# Editing a minibinder against a Bacillota antitoxin

Target, an antitoxin from Bacillota or a domain of it: MQIKPSASIRQNYNEIAALCKSSGEPVYLTKNGEGDLVVMDIEAFTRREKMLKLREELLAVEEDRLAGRSGVTLDELDSYLESIIDEVEHGKEASI

Starting binder, 64 residues: SELVPKDSFADFVFSLVEQVGFDKLSKKQLKKILKFYRSLPKKKYITLDDALDLKEFVYDVADQ

Modelled complex:
Amino acid sequence: MQIKPSASIRQNYNEIAALCKSSGEPVYLTKNGEGDLVVMDIEAFTRREKMLKLREELLAVEEDRLAGRSGVTLDELDSYLESIIDEVEHGKEASI
Amino acid sequence: SELVPKDSFADFVFSLVEQVGFDKLSKKQLKKILKFYRSLPKKKYITLDDALDLKEFVYDVADQ
């Protein structure tokens, strides 16, 4: 955990930015010994948000599958993608 | 890293490609998705990181 005074943003921006980018972890800013702000590399932050959303989506899928509601298996997805590729190659008649 | 069952992820990928619209993807785009999907480890579980990379790959391919 990296913790720095809030004034360090203005005084040592390049140091704070380097800590964020090199670790991919947040830097916690304090004011009067209390937590105030969090700074983080924008790409690392965006990935964290996307990962949280994906976890929620996959948990919902898993709950449906465990409840016995029908879903696609690995083999079914593989066969389905192959069948779509075949359909595009042979079933789209626009070229004729 | 956090693990997710591959069958749950497969179900999610099916829904994702369906939302994009199967008729809107070219043969080349579909082959890229299939190739990336098949490159994942053959274990029952994948990491959440790998799942996110595939999800982002599908969107990137669909936007081309």

The site spans two helical stretches of the target, R47 to R65 and L74 to E89, and the G71–T73 loop between them. Binder helix 1 reaches both stretches and the loop, helix 2 follows the later stretch, and helix 3 meets the earlier one.

All structures here are computed, and effects on binding are estimated from those models rather than measured. Each variant is compared with its parent, the best design so far. Edits always refer to binder residues.

## A10F and L30V

With A10F and L30V, predicted affinity falls. In helix 1, A10 touches target L74 and L77, whereas the much larger phenylalanine reaches only L74. V30 keeps the helix 2 contacts with target I84 and I85. Binder D7 and Y37 lose their hydrogen bonds to the target's L74 backbone, possibly because the ring crowds that area.

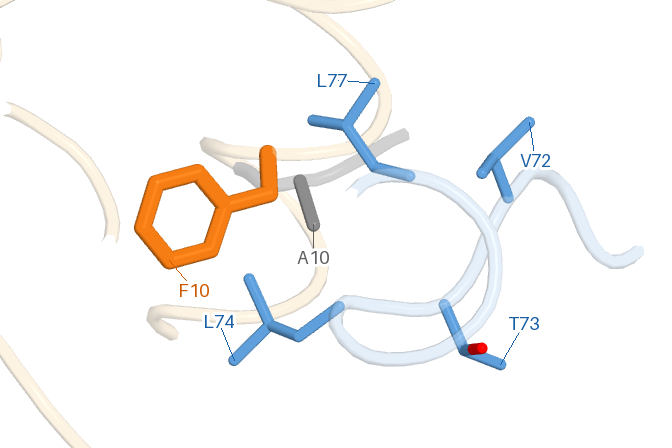
A10F beside target V72, T73, L74 and L77, with the old side chain gray, the new one orange and target residues blue. These views use one predicted model apiece and draw its polar contacts as dashes; the discussion ignores those that don't recur across predictions.

## F12Y and A51S

This pair is expected to bind far more weakly, and the model cannot place it reliably. In the parent, F12 lies against target L54, E57 and L58, while A51 in helix 3 only grazes the two leucines. Both edits add a hydroxyl near this greasy patch, where either could be costly to bury.

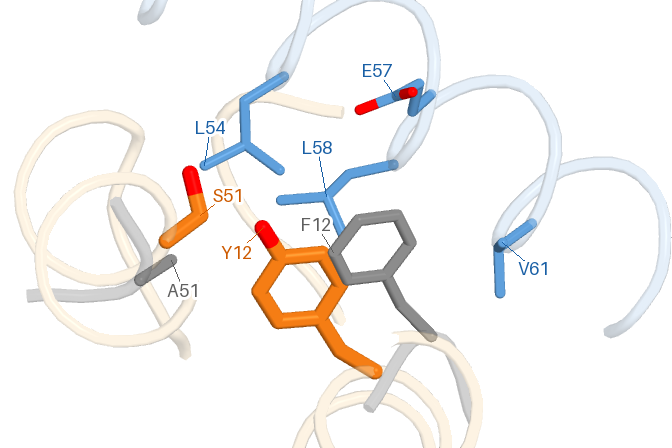
F12Y and A51S laid onto the parent's pose, near target L54, E57, L58 and V61.

## L34I and L52I

Predicted affinity holds level with L34I and L52I, so the parent stays. I34 in helix 2 keeps target L81 and I85 but lets go of E82. I52 in helix 3 covers the same R47, K50, M51 and L54 as leucine did. Both sites appear to accept a differently branched hydrophobe of equal size.

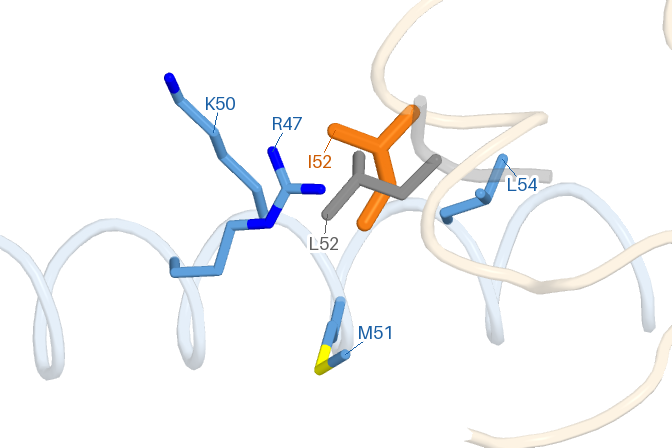
L52I against target R47, K50, M51 and L54.

## R38M and E56D

R38M with E56D brings a steep fall in predicted affinity and leaves no dependable bound structure. The parent's R38, in helix 2, forms salt bridges with target D78 and E82, which methionine cannot do. E56, in helix 3, pairs with target K50, and aspartate offers that charge on a shorter arm. Either change could be responsible.

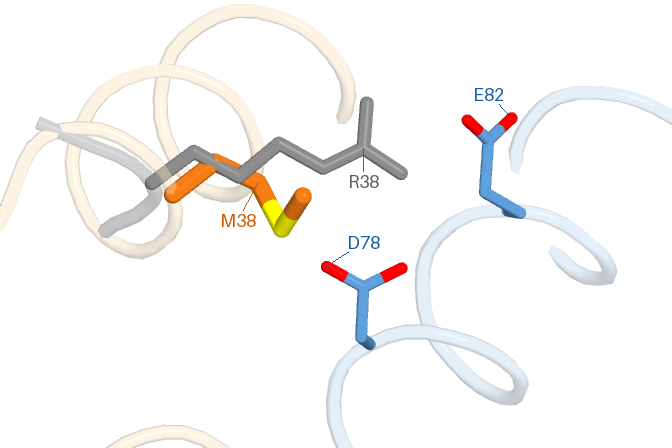
R38M laid onto the parent's pose, beside target D78 and E82.

## F22V and D23N

These loop edits, F22V and D23N, leave predicted affinity about where it was. F22 rests on target Y80 and I84, and the smaller valine retains only I84. Position 23 has no lasting target contact in either form. The ring's contact with Y80 seems dispensable.

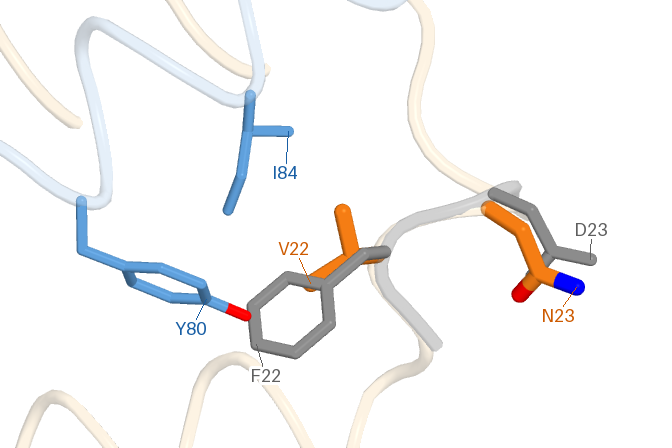
F22V and D23N near target Y80 and I84.

## Y37A and R38N

The variant carrying Y37A and R38N is expected to be a much weaker binder, with no convincing placement on the target. Alanine removes the ring that covers target L74 and L77, along with the hydroxyl bonded to the L74 backbone. Asparagine removes the charge facing D78 and E82. Helix 2 plausibly depends on at least one of these neighbors.

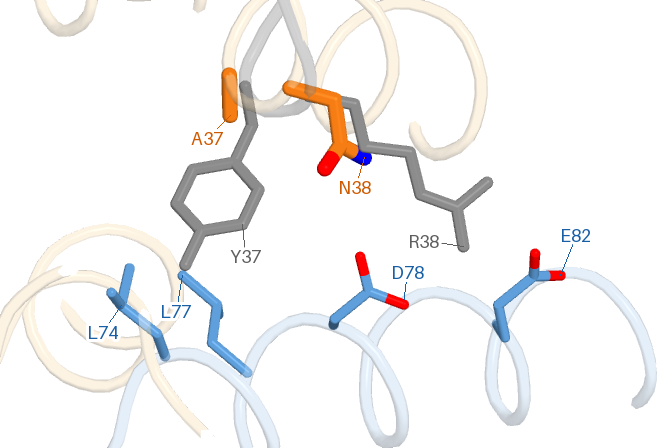
Y37A and R38N laid onto the parent's pose, by target L74, L77, D78 and E82.

## F14M and K27L

Predicted affinity rises with F14M and K27L, and this variant becomes the parent. M14 in helix 1 meets the same target V72, L77 and Y80 as phenylalanine, using a more flexible chain. In helix 2, position 27 trades a salt bridge with target E89 for hydrophobic contact with V88.

Binder F9 and A10 also pick up target L74 and V72, respectively, although the hydrogen bonds from D7 and Y37 to the L74 backbone disappear. Improved nonpolar fit may explain the gain, but neither edit can be credited alone.

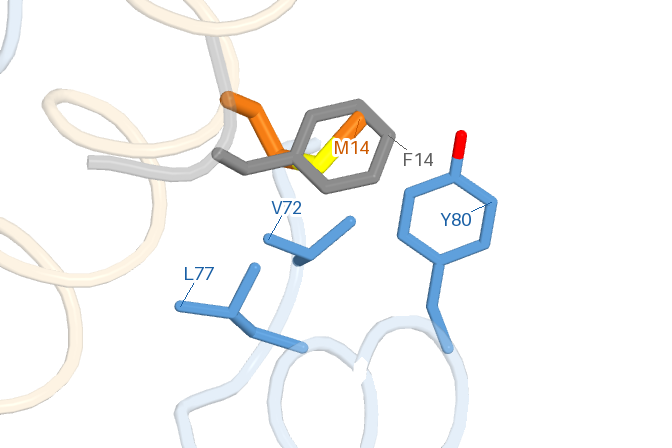
F14M among target V72, L77 and Y80.

## K42E and E56Q

Combining K42E and E56Q sharply lowers predicted affinity, and the binding arrangement becomes uncertain. The parent's loop residue K42 leans on target L74, and glutamate reverses its charge near an acidic target helix. Glutamine at 56 preserves length but gives up the salt bridge to target K50. Both could worsen the electrostatic match.

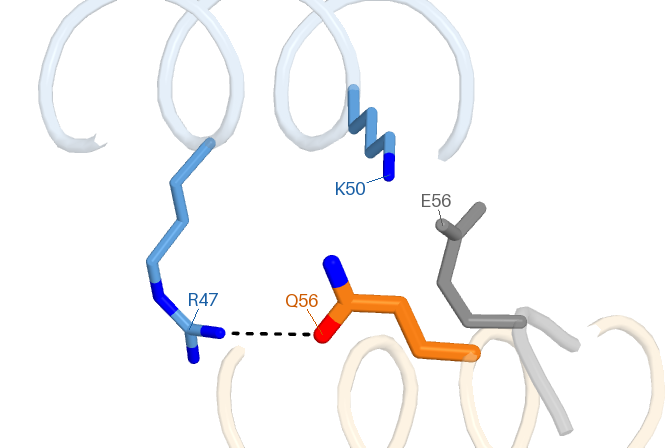
E56Q near target R47 and K50.

## P5E and D11S

P5E with D11S is expected to make a stronger binder, and both edits are carried into the new parent. P5, in the loop before helix 1, has no regular target partner, but glutamate there forms a salt bridge with target R65. S11 gives up aspartate's bridge to that arginine and its contacts with V61 and G71, while still touching R65 and hydrogen bonding to the V72 backbone.

Binder S8 gains a hydrogen bond to R65, and D7 recovers its bond to the L74 backbone. The pair may work by giving R65 better-placed partners.

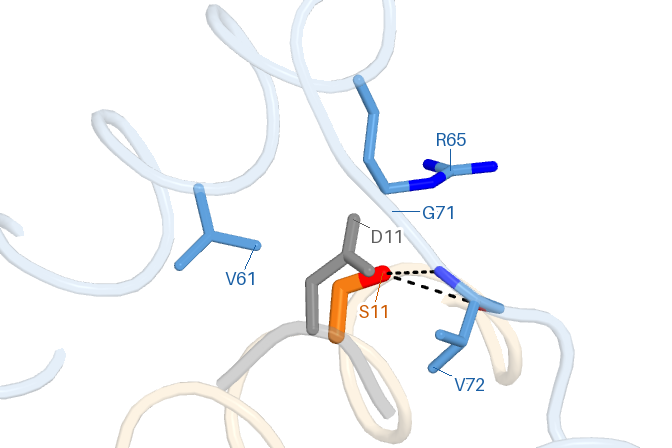
D11S beside target V61, R65, G71 and V72.

## S8N and L52P

Predicted affinity drops heavily with S8N and L52P, and no trustworthy complex emerges. The parent's S8 hydrogen bonds to target E62 and R65, where asparagine needs more room. L52 lies against target R47, K50 and M51. Proline there removes a backbone hydrogen-bond donor and may distort helix 3, though its effect is not isolated.

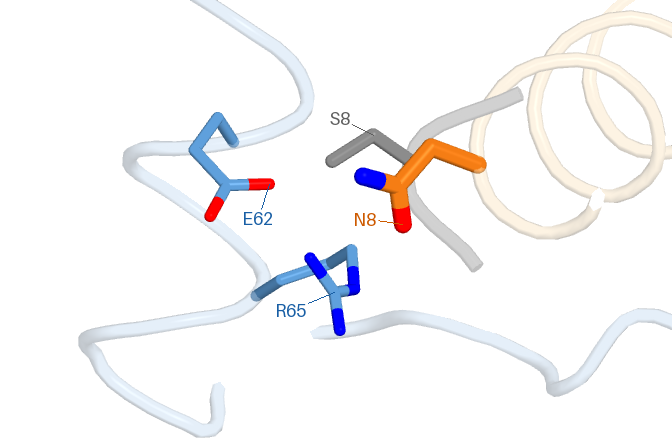
S8N laid onto the parent's pose, next to target E62 and R65.

## S8T and K31R

Neither a rise nor a fall in affinity is predicted for S8T with K31R, so the parent stands. T8 touches target E62 but loses serine's hydrogen bonds to E62 and R65. R31 in helix 2 does not maintain lysine's salt bridge with target E89. These polar links appear expendable here.

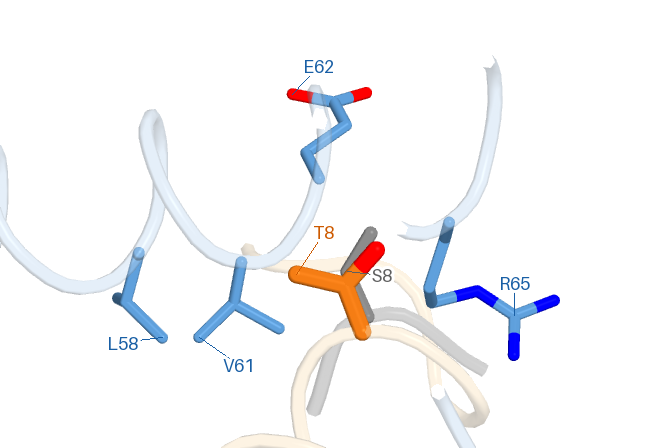
S8T among target L58, V61, E62 and R65.

## F12Y and S15K

F12Y paired with S15K is expected to bind about as well as the parent. Y12 keeps the ring's contacts, reaches target V61 and hydrogen bonds to E57. Farther along helix 1, K15 lies on V61, which serine only brushes, and forms a salt bridge with target D64. The extra contacts bring no clear benefit, and neither edit is kept.

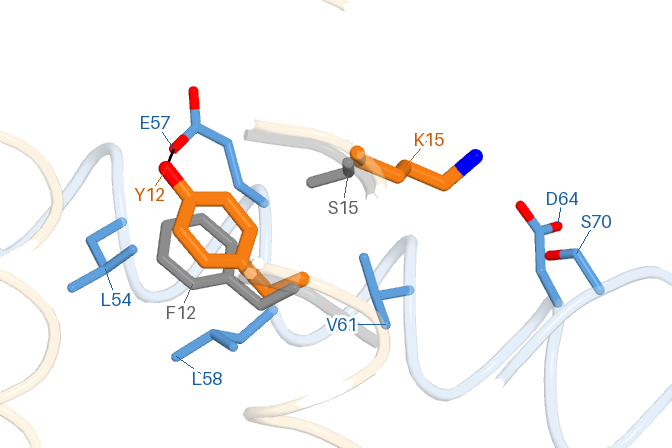
F12Y and S15K near target L54, E57, L58, V61 and D64.

## A10S and F12Y

With A10S and F12Y, predicted affinity is essentially unchanged. S10 keeps alanine's contacts and adds hydrogen bonds to the target backbone at V72 and L74, while Y12 again bonds to E57. Binder D7 loses its bond to L74 and S8 its bond to R65, perhaps cancelling any gain. Tyrosine's tolerance here casts suspicion on A51S in the earlier pairing, although that variant had a different parent.

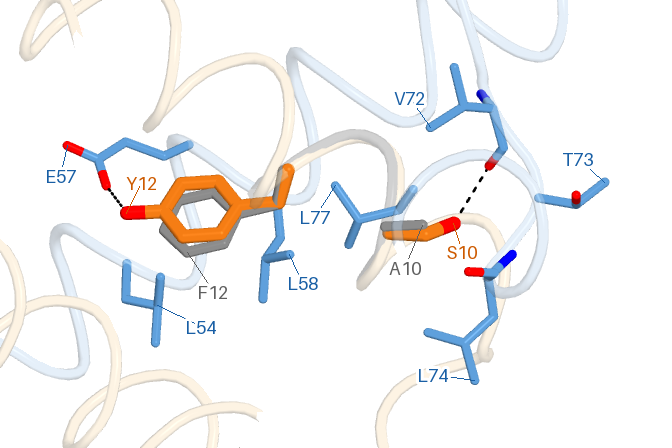
A10S and F12Y by target L54, E57, L58, V72, L74 and L77.

## E2D and E56D

Shortening two acids, E2D and E56D, yields a much weaker predicted binder. Yet D2, in the opening loop, still bridges to target R55, and D56 still touches and bridges to K50. Binder F9 loses target L74, but that also happens without penalty in the S8T and K31R variant. The contacts do not explain this fall.

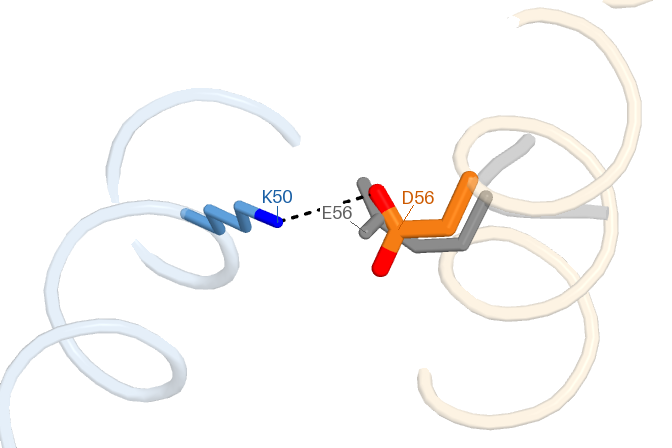
E56D facing target K50.

## K6M and L27D

A large loss of affinity is predicted for K6M with L27D. M6 in helix 1 touches target L74 just as lysine does. The parent's L27 lies across target I85, V88 and E89, whereas aspartate holds none of them and brings negative charge near E89. That mismatch is the likelier cause, though binder Y37 also loses a hydrogen bond to target D78.

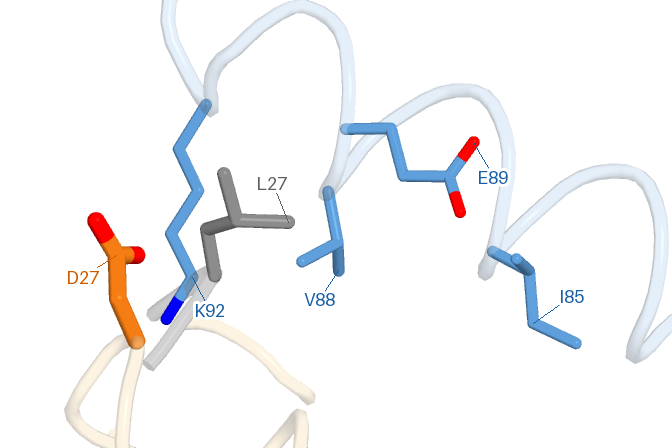
L27D near target I85, V88, E89 and K92.

## S11P and V13Y

S11P and V13Y together cut predicted affinity severely. P11 touches target V61 and G71 but loses R65 and the hydrogen bond to the V72 backbone. Y13 keeps valine's contact with target L77 and extends to L81. Binder D7 also releases T73 and the L74 backbone, suggesting that proline, the bulky ring or both unsettle helix 1 against the target loop.

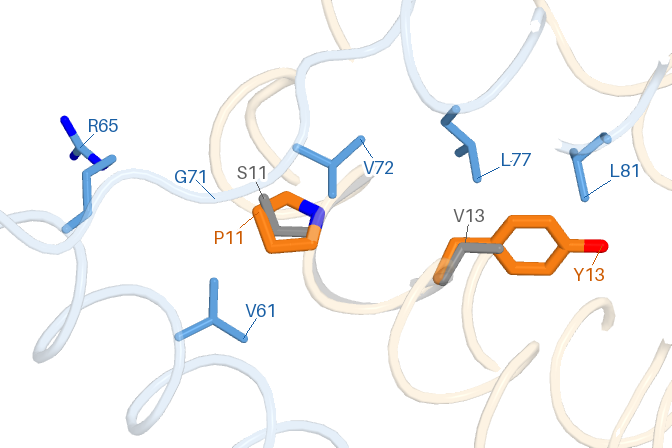
S11P and V13Y among target V61, R65, G71, V72, L77 and L81.

## D7Y and R38A

The D7Y and R38A variant is expected to bind much more weakly, and its position on the target is unresolved. The parent's D7 sits against target T73 and bonds to the L74 backbone, a spot tyrosine may overfill. Alanine at 38 removes the salt bridge with target E82, echoing the earlier losses of this arginine.

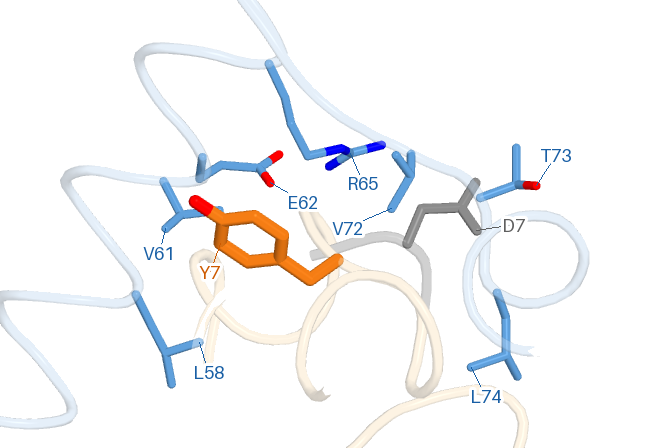
D7Y laid onto the parent's pose, near target R65, V72, T73 and L74.

## F22W and D49R

Predicted affinity falls with F22W and D49R. Position 22 rests on target L81 in this parent, and tryptophan gains no further partner. In helix 3, R49 loses aspartate's salt bridge with target R47 and only skims M51. Placing a positive charge beside R47 is the more apparent liability.

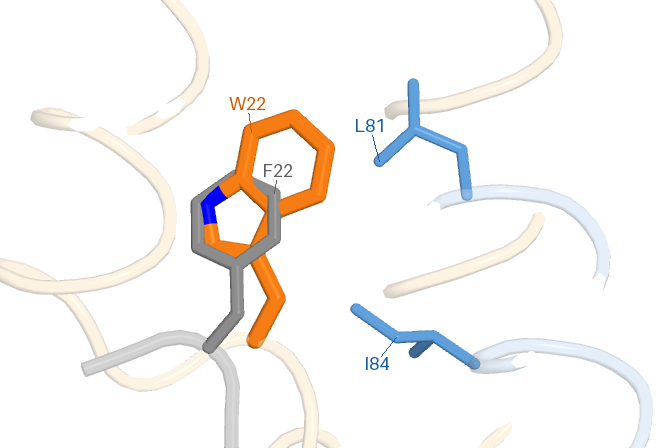
F22W beside target L81 and I84.

## What the target wants from a binder

The best design carries P5E, D11S, F14M and K27L. It is expected to be a much stronger binder than the start, and its interface is modelled with confidence.

Final sequence: SELVEKDSFASFVMSLVEQVGFDKLSLKQLKKILKFYRSLPKKKYITLDDALDLKEFVYDVADQ

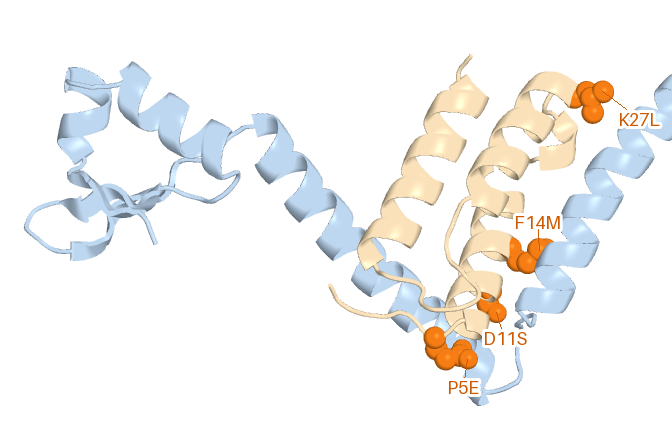
The final complex, with the target pale blue, the binder pale orange and side chains that differ from the start as orange spheres.

The predictions favor a hydrophobic core: an aromatic at binder position 12 against target L54 and L58, methionine at 14 against V72, L77 and Y80, leucine at 27 by I85 and V88, and leucine or isoleucine at 34 and 52. Near the target loop and R65, they favor glutamate at 5, aspartate at 7, serine at 11 and small side chains at 8 and 10.

They also favor keeping binder Y37 over target L77, R38 opposite E82, and the acids D49 and E56 opposite R47 and K50. Every variant altering R38 or E56 is predicted to bind far more weakly, although each includes a second edit, so neither requirement is proven.

The predictions argue against proline at helical positions 11 and 52, bulky rings at 7 and 10, aspartate at 27, and positive charge at 49. Extra polar contacts alone do not assure a predicted gain; the pattern favors preserving nonpolar fit while matching the target's local charge.